Changing a nanobody against the LTD domain of human lamin tail domain-containing protein 2

Target sequence: HWSPELLQSPTGLKIVAVSCREKFVRIFNPSQESTADLSGMVLKQLVRGFPERLYRFPPGTLLAPRHHVTVWGEATRSAKKPLRASSSREPVPLLSIRGCATLLLSPKGEVLSEHRIPR

Starting nanobody: EVQLVESGGGLVQPGGSLRLSCAASRFSVSDRNMYWVRQAPGKGLEWVSEIESKDGSTKYPDSVKGRFTISRDNAKNTLYLQMNSLRPEDTAVYYCAADGDTEDDDLSGAIAYRGQGTLVTVSS

Structure prediction before any mutation:
């Protein structure tokens, strides 16, 4: 929050959409010709009243120039399967639409992009 | 599990042509967006072509447009890259690649699979 990194992102990657309710994050590679290597990068999501959530991109994950990648949360993936689920699982808590911060971190922990949903 | 095996690389003189092949298994090449990416010595990965699963449309960066052609043969489950008018800067390891499927992966829209690569050397 001390860095105006929006103007200085080393990779240029941008979080362009977040749905805390639908459980996805969408990242855009604005480069005209460079493929981004997402390996080891981390999405970090902070929601008031809940533990932080982390997603680490697998090795070999690439994002072509001018493409989007969508990272799907557990509940969204489960909803795409036929019902079995009673169980399911720990219910993903109904997220209040109150405040949600999502950070894209380099493998070294540097913040590359940030997206906030205001309260 | 998706598997991709590239072949057809080799040594070629500037101005020459080469055709790369990529045999896919455990998925159909028509069901996923398919790509060729390359890595020159000491450099990062560069996207060089894409064929869309839905309509078979193709895309290329300016560096190879007009010289490279991506295609697929669904009956043989094989992806191709025809490379013409090759230049020394085309020297690289070329990888066949595929995106991930939302039903099988946490991700959609990213390249999630690639083969081990085939070396193309363009040199006098």

The target site includes strand residues Tyr55, Phe57 and His67 to Trp72, along with loop residues such as Thr35, Pro58, Gly60 and Leu62. Numbering runs sequentially along each chain, not by an antibody scheme. All structures and effects on binding here are computed, and none has been measured. Each step changes the incumbent, the best nanobody so far. The starting design has no reliable placement on the target.

What happens in CDR3 on changing leucine 107 to alanine, serine 108 to threonine and alanine 110 to aspartate? The predicted effect is probably negative, and the starting design stays. Neither version docks reliably, so contacts cannot explain the difference.

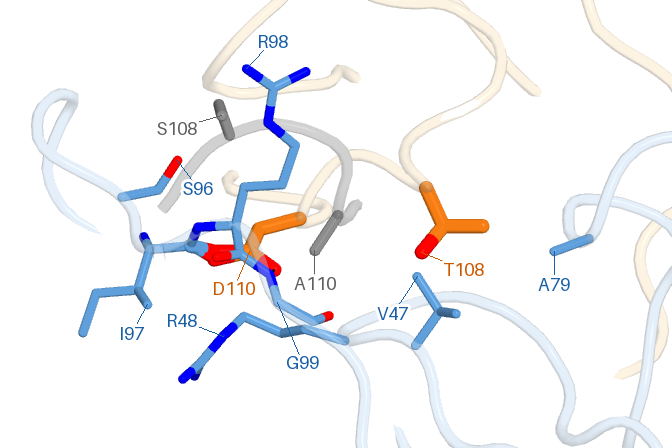
New Thr108 and Asp110 near target Val47, Arg48 and Arg98, old binder overlaid on the new pose, with old side chains gray, new ones orange and target residues blue. These views use one predicted model apiece and draw its polar contacts as dashes; a bond that most other predictions lack is treated as absent in the text.

What about aspartate 105 to threonine and aspartate 106 to phenylalanine, also in CDR3? Computed binding goes up sharply, and both changes are kept. The nanobody now has a defined pose: Thr105 makes a backbone hydrogen bond to target Tyr55, while Phe106 pairs backbones with target Trp72 and rests against Glu74. Shedding negative charge near that glutamate may help, though neither change can be credited alone.

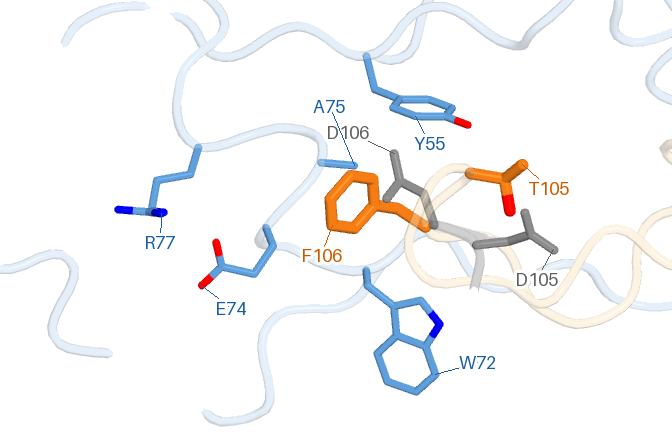
Aspartates 105 and 106 changed to threonine and phenylalanine, with target Tyr55, Trp72 and Glu74.

Do valine 29 to isoleucine in CDR1 and aspartate 55 to serine in CDR2 matter? Computed binding is about level, and the incumbent stays. Neither position touches the target steadily, before or after. Salt bridges appear from CDR3 to target Lys80 and Lys81 without evident benefit.

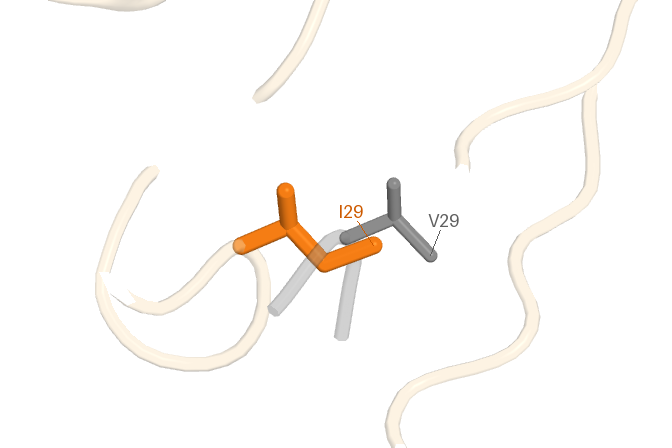
Valine 29 changed to isoleucine, with no target residue close enough to draw.

How do threonine 105 to methionine and serine 108 to asparagine fare? They bring a large predicted loss. In the incumbent, Thr105 bonds to target Tyr55, and Ser108 pairs backbones with target Thr70 and hydrogen-bonds to Trp72. The variant has no dependable pose, perhaps because the longer side chains fit this close pairing poorly.

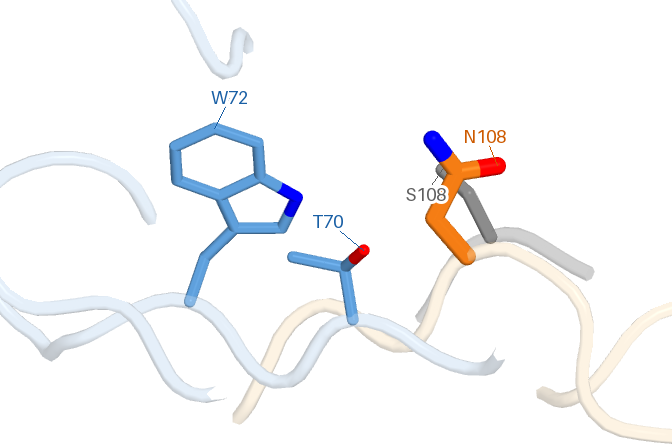
Serine 108 changed to asparagine, beside target Thr70 and Trp72.

And serine 108 to tryptophan with isoleucine 111 to valine? This design is predicted to bind far more weakly, and its placement becomes uncertain. In the incumbent's CDR3, Ile111 packs against target Leu62 and pairs with its backbone. Valine offers less packing surface, while tryptophan may crowd the strand at target Thr70.

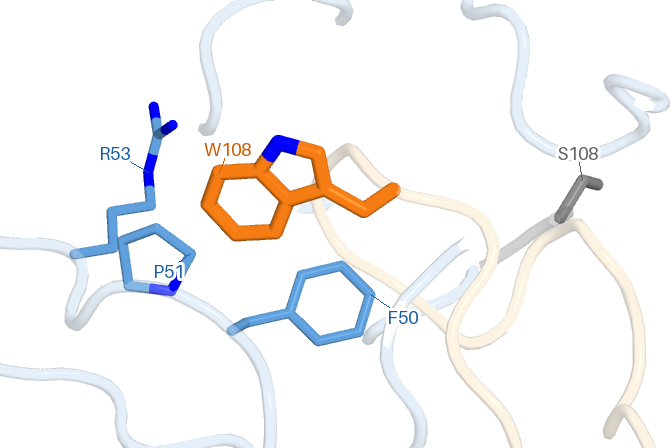
Serine 108 changed to tryptophan near target Phe50, Pro51 and Arg53, old binder overlaid on the new pose.

What follows from glutamate 50 to leucine in CDR2, phenylalanine 106 to isoleucine and leucine 107 to threonine? Computed binding goes down steeply, with no trustworthy pose. Leucine cannot reproduce the hydrogen bond from Glu50 to target His67, and threonine seems a poor substitute for Leu107 against the target's hydrophobic patch of Tyr55, Phe57, Val69 and Val71.

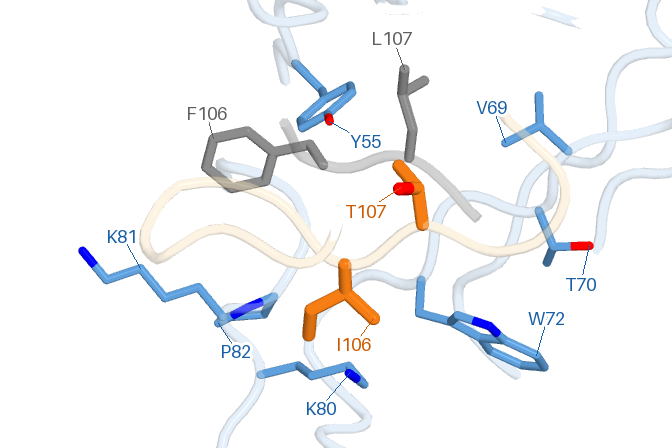
New Ile106 and Thr107 near target Tyr55, Val69 and Trp72, old binder overlaid on the new pose.

What of phenylalanine 106 to asparagine with glycine 109 to isoleucine? The result is far inferior by the score and no longer docks convincingly. Gly109 only grazes target Leu63 and His68, but a branched residue may lack room there or restrict the bend of CDR3.

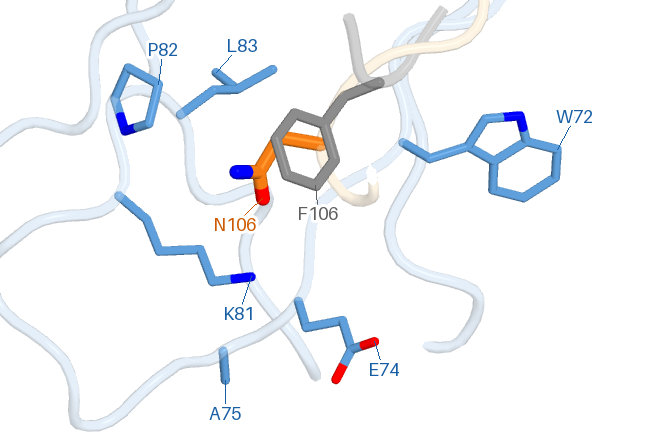
Phenylalanine 106 changed to asparagine, with target Trp72, Glu74 and Pro82.

How about threonine 105 to valine and phenylalanine 106 to leucine? The predicted effect is strongly negative. The pose that bonds these positions to target Tyr55 and Trp72 becomes unreliable. Both replacements could make the same backbone bonds, so the contacts offer no clear explanation.

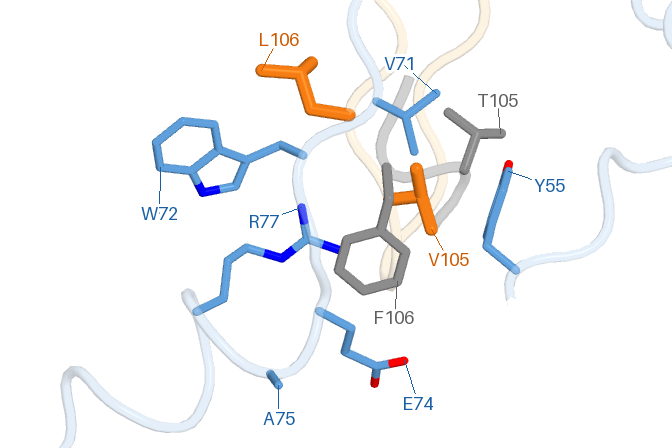
New Val105 and Leu106, with target Tyr55, Trp72 and Glu74.

What do threonine 105 to tyrosine and leucine 107 to phenylalanine do? The nanobody is predicted to bind more weakly. Tyr105 lies against target Pro58 and Lys81 but lacks the bond to Tyr55. Phe107 stays on the hydrophobic patch, exchanging target Tyr55 for Pro58 and Thr61, and Ser108 loses its hydrogen bond to target Trp72. The rings may displace the loop.

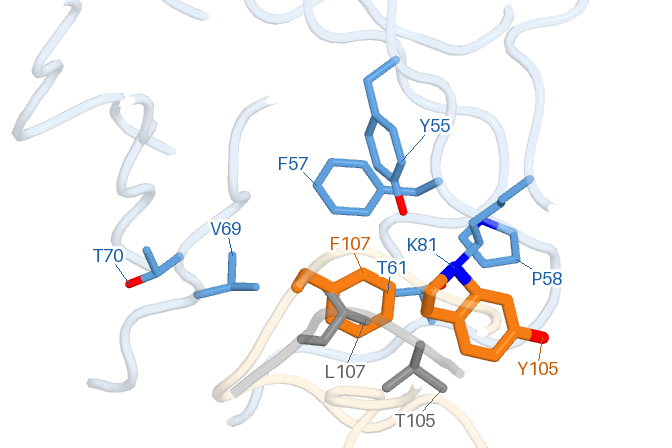
New Tyr105 and Phe107, with target Tyr55, Phe57, Pro58 and Val69.

Where do glutamate 50 to glutamine and serine 108 to asparagine lead? Computed binding goes down sharply. With no settled pose, the bonds from Glu50 to target His67 and from Ser108 to target Thr70 and Trp72 cannot be traced. Asparagine 108 has now featured in two large predicted losses, though never alone.

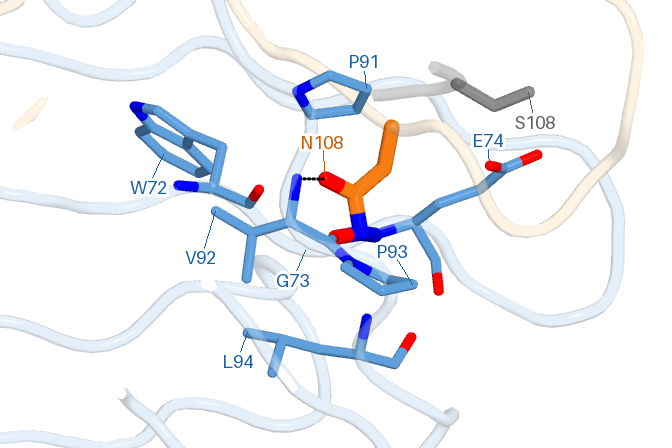
Serine 108 changed to asparagine near target Trp72, Gly73 and Glu74, old binder overlaid on the new pose.

What comes of valine 29 to isoleucine, serine 53 to glycine and glycine 100 to alanine, one in each CDR? There is a predicted gain, and all three pass into the incumbent. None of these positions touches the target consistently in either design, so an effect on loop shape is only a guess.

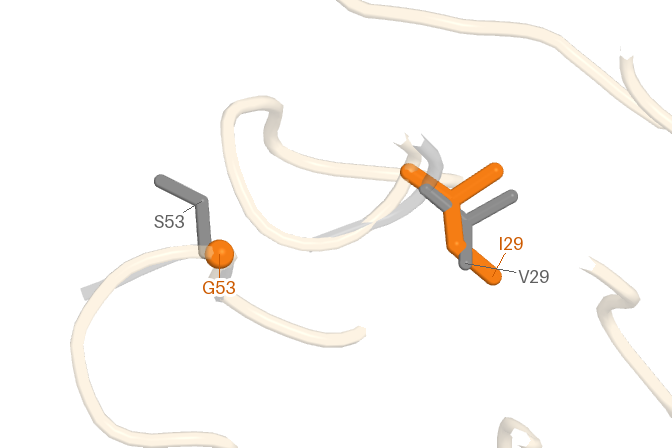
New Ile29 and Gly53, old binder overlaid on the new pose, with no target residue near enough to draw.

What if phenylalanine 106 to asparagine comes with serine 108 to threonine? Predicted binding is about the same, and the incumbent stays. Asn106 packs and pairs with target Trp72 as Phe106 does, Thr108 preserves both of serine's bonds, and the framework picks up contacts with target Trp2. The ring at 106 thus seems dispensable here, and threonine may pass because it retains a hydroxyl.

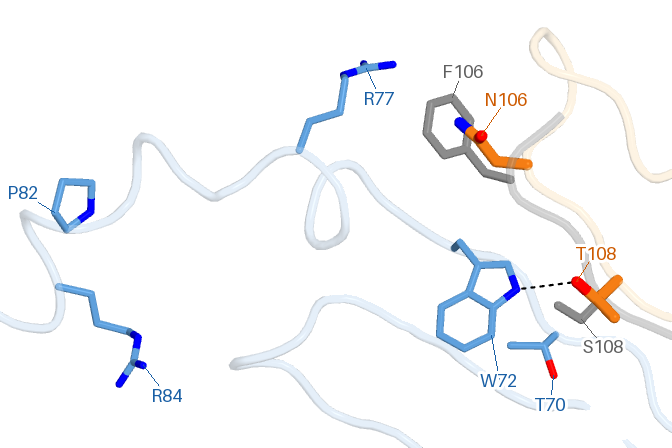
New Asn106 and Thr108, with target Thr70, Trp72 and Arg77.

And phenylalanine 106 to tyrosine with isoleucine 111 to histidine? The predicted loss is large, and the docking becomes doubtful. The more polar histidine may suit target Leu62 less well than isoleucine does, although an added hydroxyl beside target Trp72 could also matter.

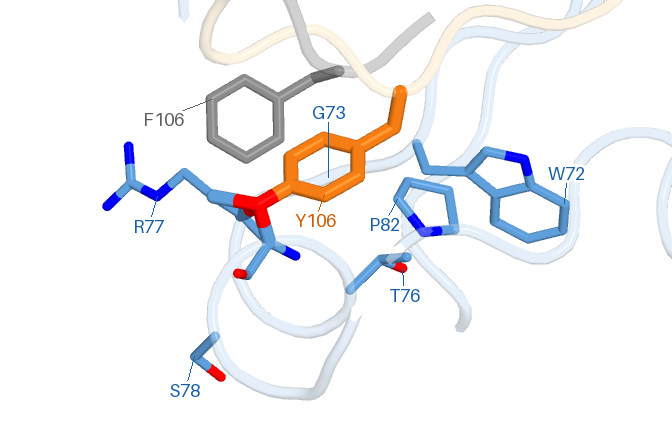
Phenylalanine 106 changed to tyrosine, with target Trp72, Gly73 and Arg77.

How do threonine 105 to asparagine and alanine 110 to threonine turn out? The design is far inferior by the score and has no stable placement. In the incumbent, Thr105 bonds to target Tyr55 and Ala110 sits against target Val69, where a larger, polar side chain may not fit.

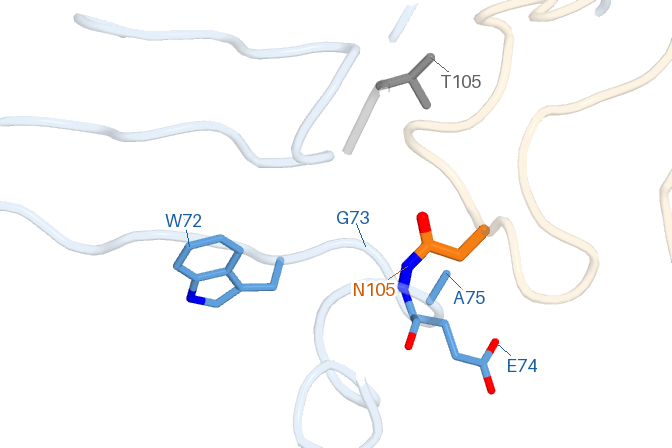
Threonine 105 changed to asparagine near target Trp72 to Ala75, old binder overlaid on the new pose.

What happens with phenylalanine 106 to isoleucine and leucine 107 to tyrosine? The nanobody is predicted to bind far more weakly. Ile106 still pairs with target Trp72, and Tyr107 covers leucine's patch while adding a hydrogen bond to target Thr61. However, Thr105 and Tyr113 lose their bonds to target Tyr55 and Gly60, and framework Val37 leaves target Leu62. The larger ring may gain local contacts by unseating its neighbors.

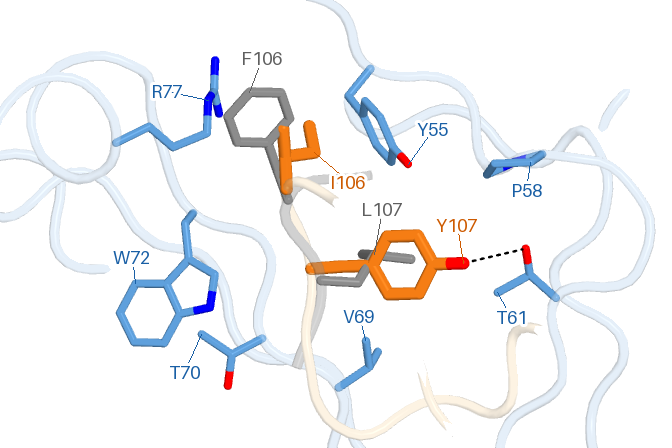
New Ile106 and Tyr107, with target Tyr55, Thr61, Val69 and Trp72.

What about isoleucine 29 to valine with aspartate 99 to glutamate in CDR3? The predicted effect is positive, and both are kept, restoring the original residue at 29. Neither position has lasting contact with the target, before or after. Thr105 gains packing against target Pro58 and Ala110 leaves target Val69, shifts that do not clearly explain the result.

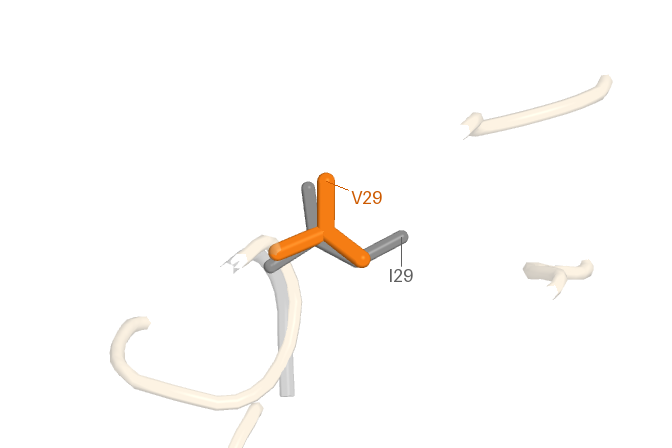
Isoleucine 29 changed to valine, with no target residue within drawing range.

Do aspartate 55 to serine and serine 57 to threonine in CDR2 make a difference? Computed binding is essentially unchanged, and the incumbent stands. Neither position engages the target steadily in either version. CDR3 gains packing along target Lys81 to Leu83, while framework Trp47 loses contact with target His67.

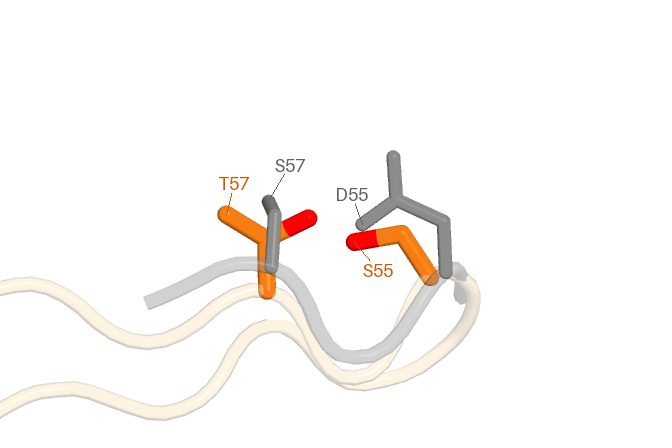
New Ser55 and Thr57 in the nanobody, with no target residue close enough to draw.

What follows from threonine 105 to serine and serine 108 to glutamine? Computed binding goes down steeply. Ser105 merely brushes target Tyr55, without threonine's bond or its packing against target Pro58. Gln108 keeps the bonds to target Thr70 and Trp72, but Leu107 parts from target Val69 and Val37 from target Leu62. The missing methyl or the longer glutamine may shift the loop.

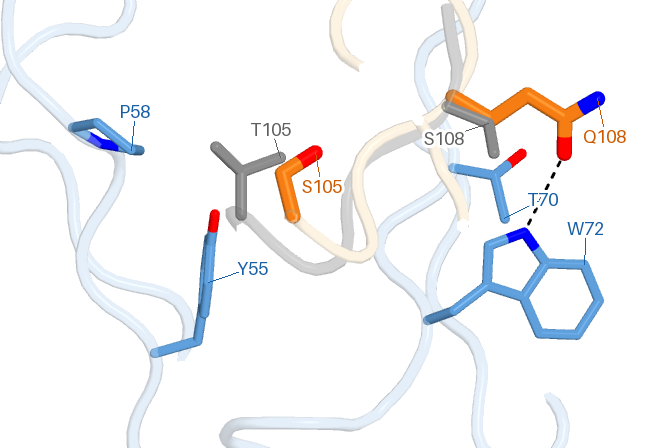
New Ser105 and Gln108, with target Tyr55, Pro58, Thr70 and Trp72.

The best design overall carries Gly53, Glu99, Ala100, Thr105 and Phe106. It has a confidently modeled interface and is predicted to bind far more tightly than the start.

Final nanobody: EVQLVESGGGLVQPGGSLRLSCAASRFSVSDRNMYWVRQAPGKGLEWVSEIEGKDGSTKYPDSVKGRFTISRDNAKNTLYLQMNSLRPEDTAVYYCAAEADTEDTFLSGAIAYRGQGTLVTVSS

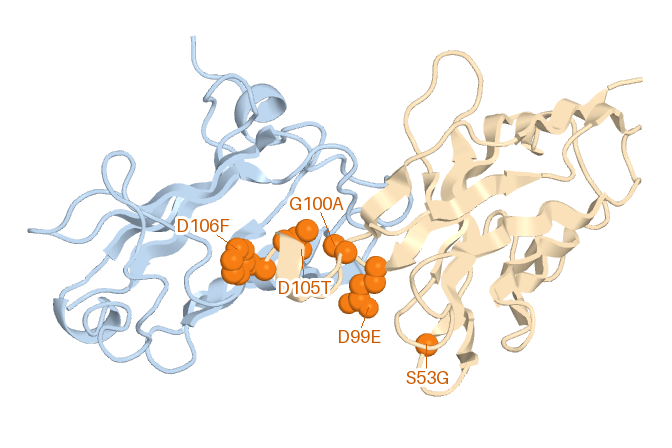
The final complex, target pale blue and nanobody pale orange, with side chains that differ from the start as orange spheres.

The predictions favor a CDR3 that pairs its backbone with the target, joining binder positions 106, 108, 111 and 113 to target Trp72, Thr70, Leu62 and Gly60, respectively. They favor threonine at 105, leucine at 107 on the hydrophobic patch, small residues at 109 and 110, and isoleucine at 111. Phenylalanine 106 with serine 108 serves well, as does asparagine with threonine. Around the loop, binder Val37 and Leu45 cover target Leu62, while binder Trp47 and Glu50 engage target His67. The models argue against the aspartate pair at 105 and 106, rings at 107 and anything larger than threonine at 108, though all these lessons come from combined changes. Extra contacts near target Lys80 and Lys81 bring no evident predicted benefit.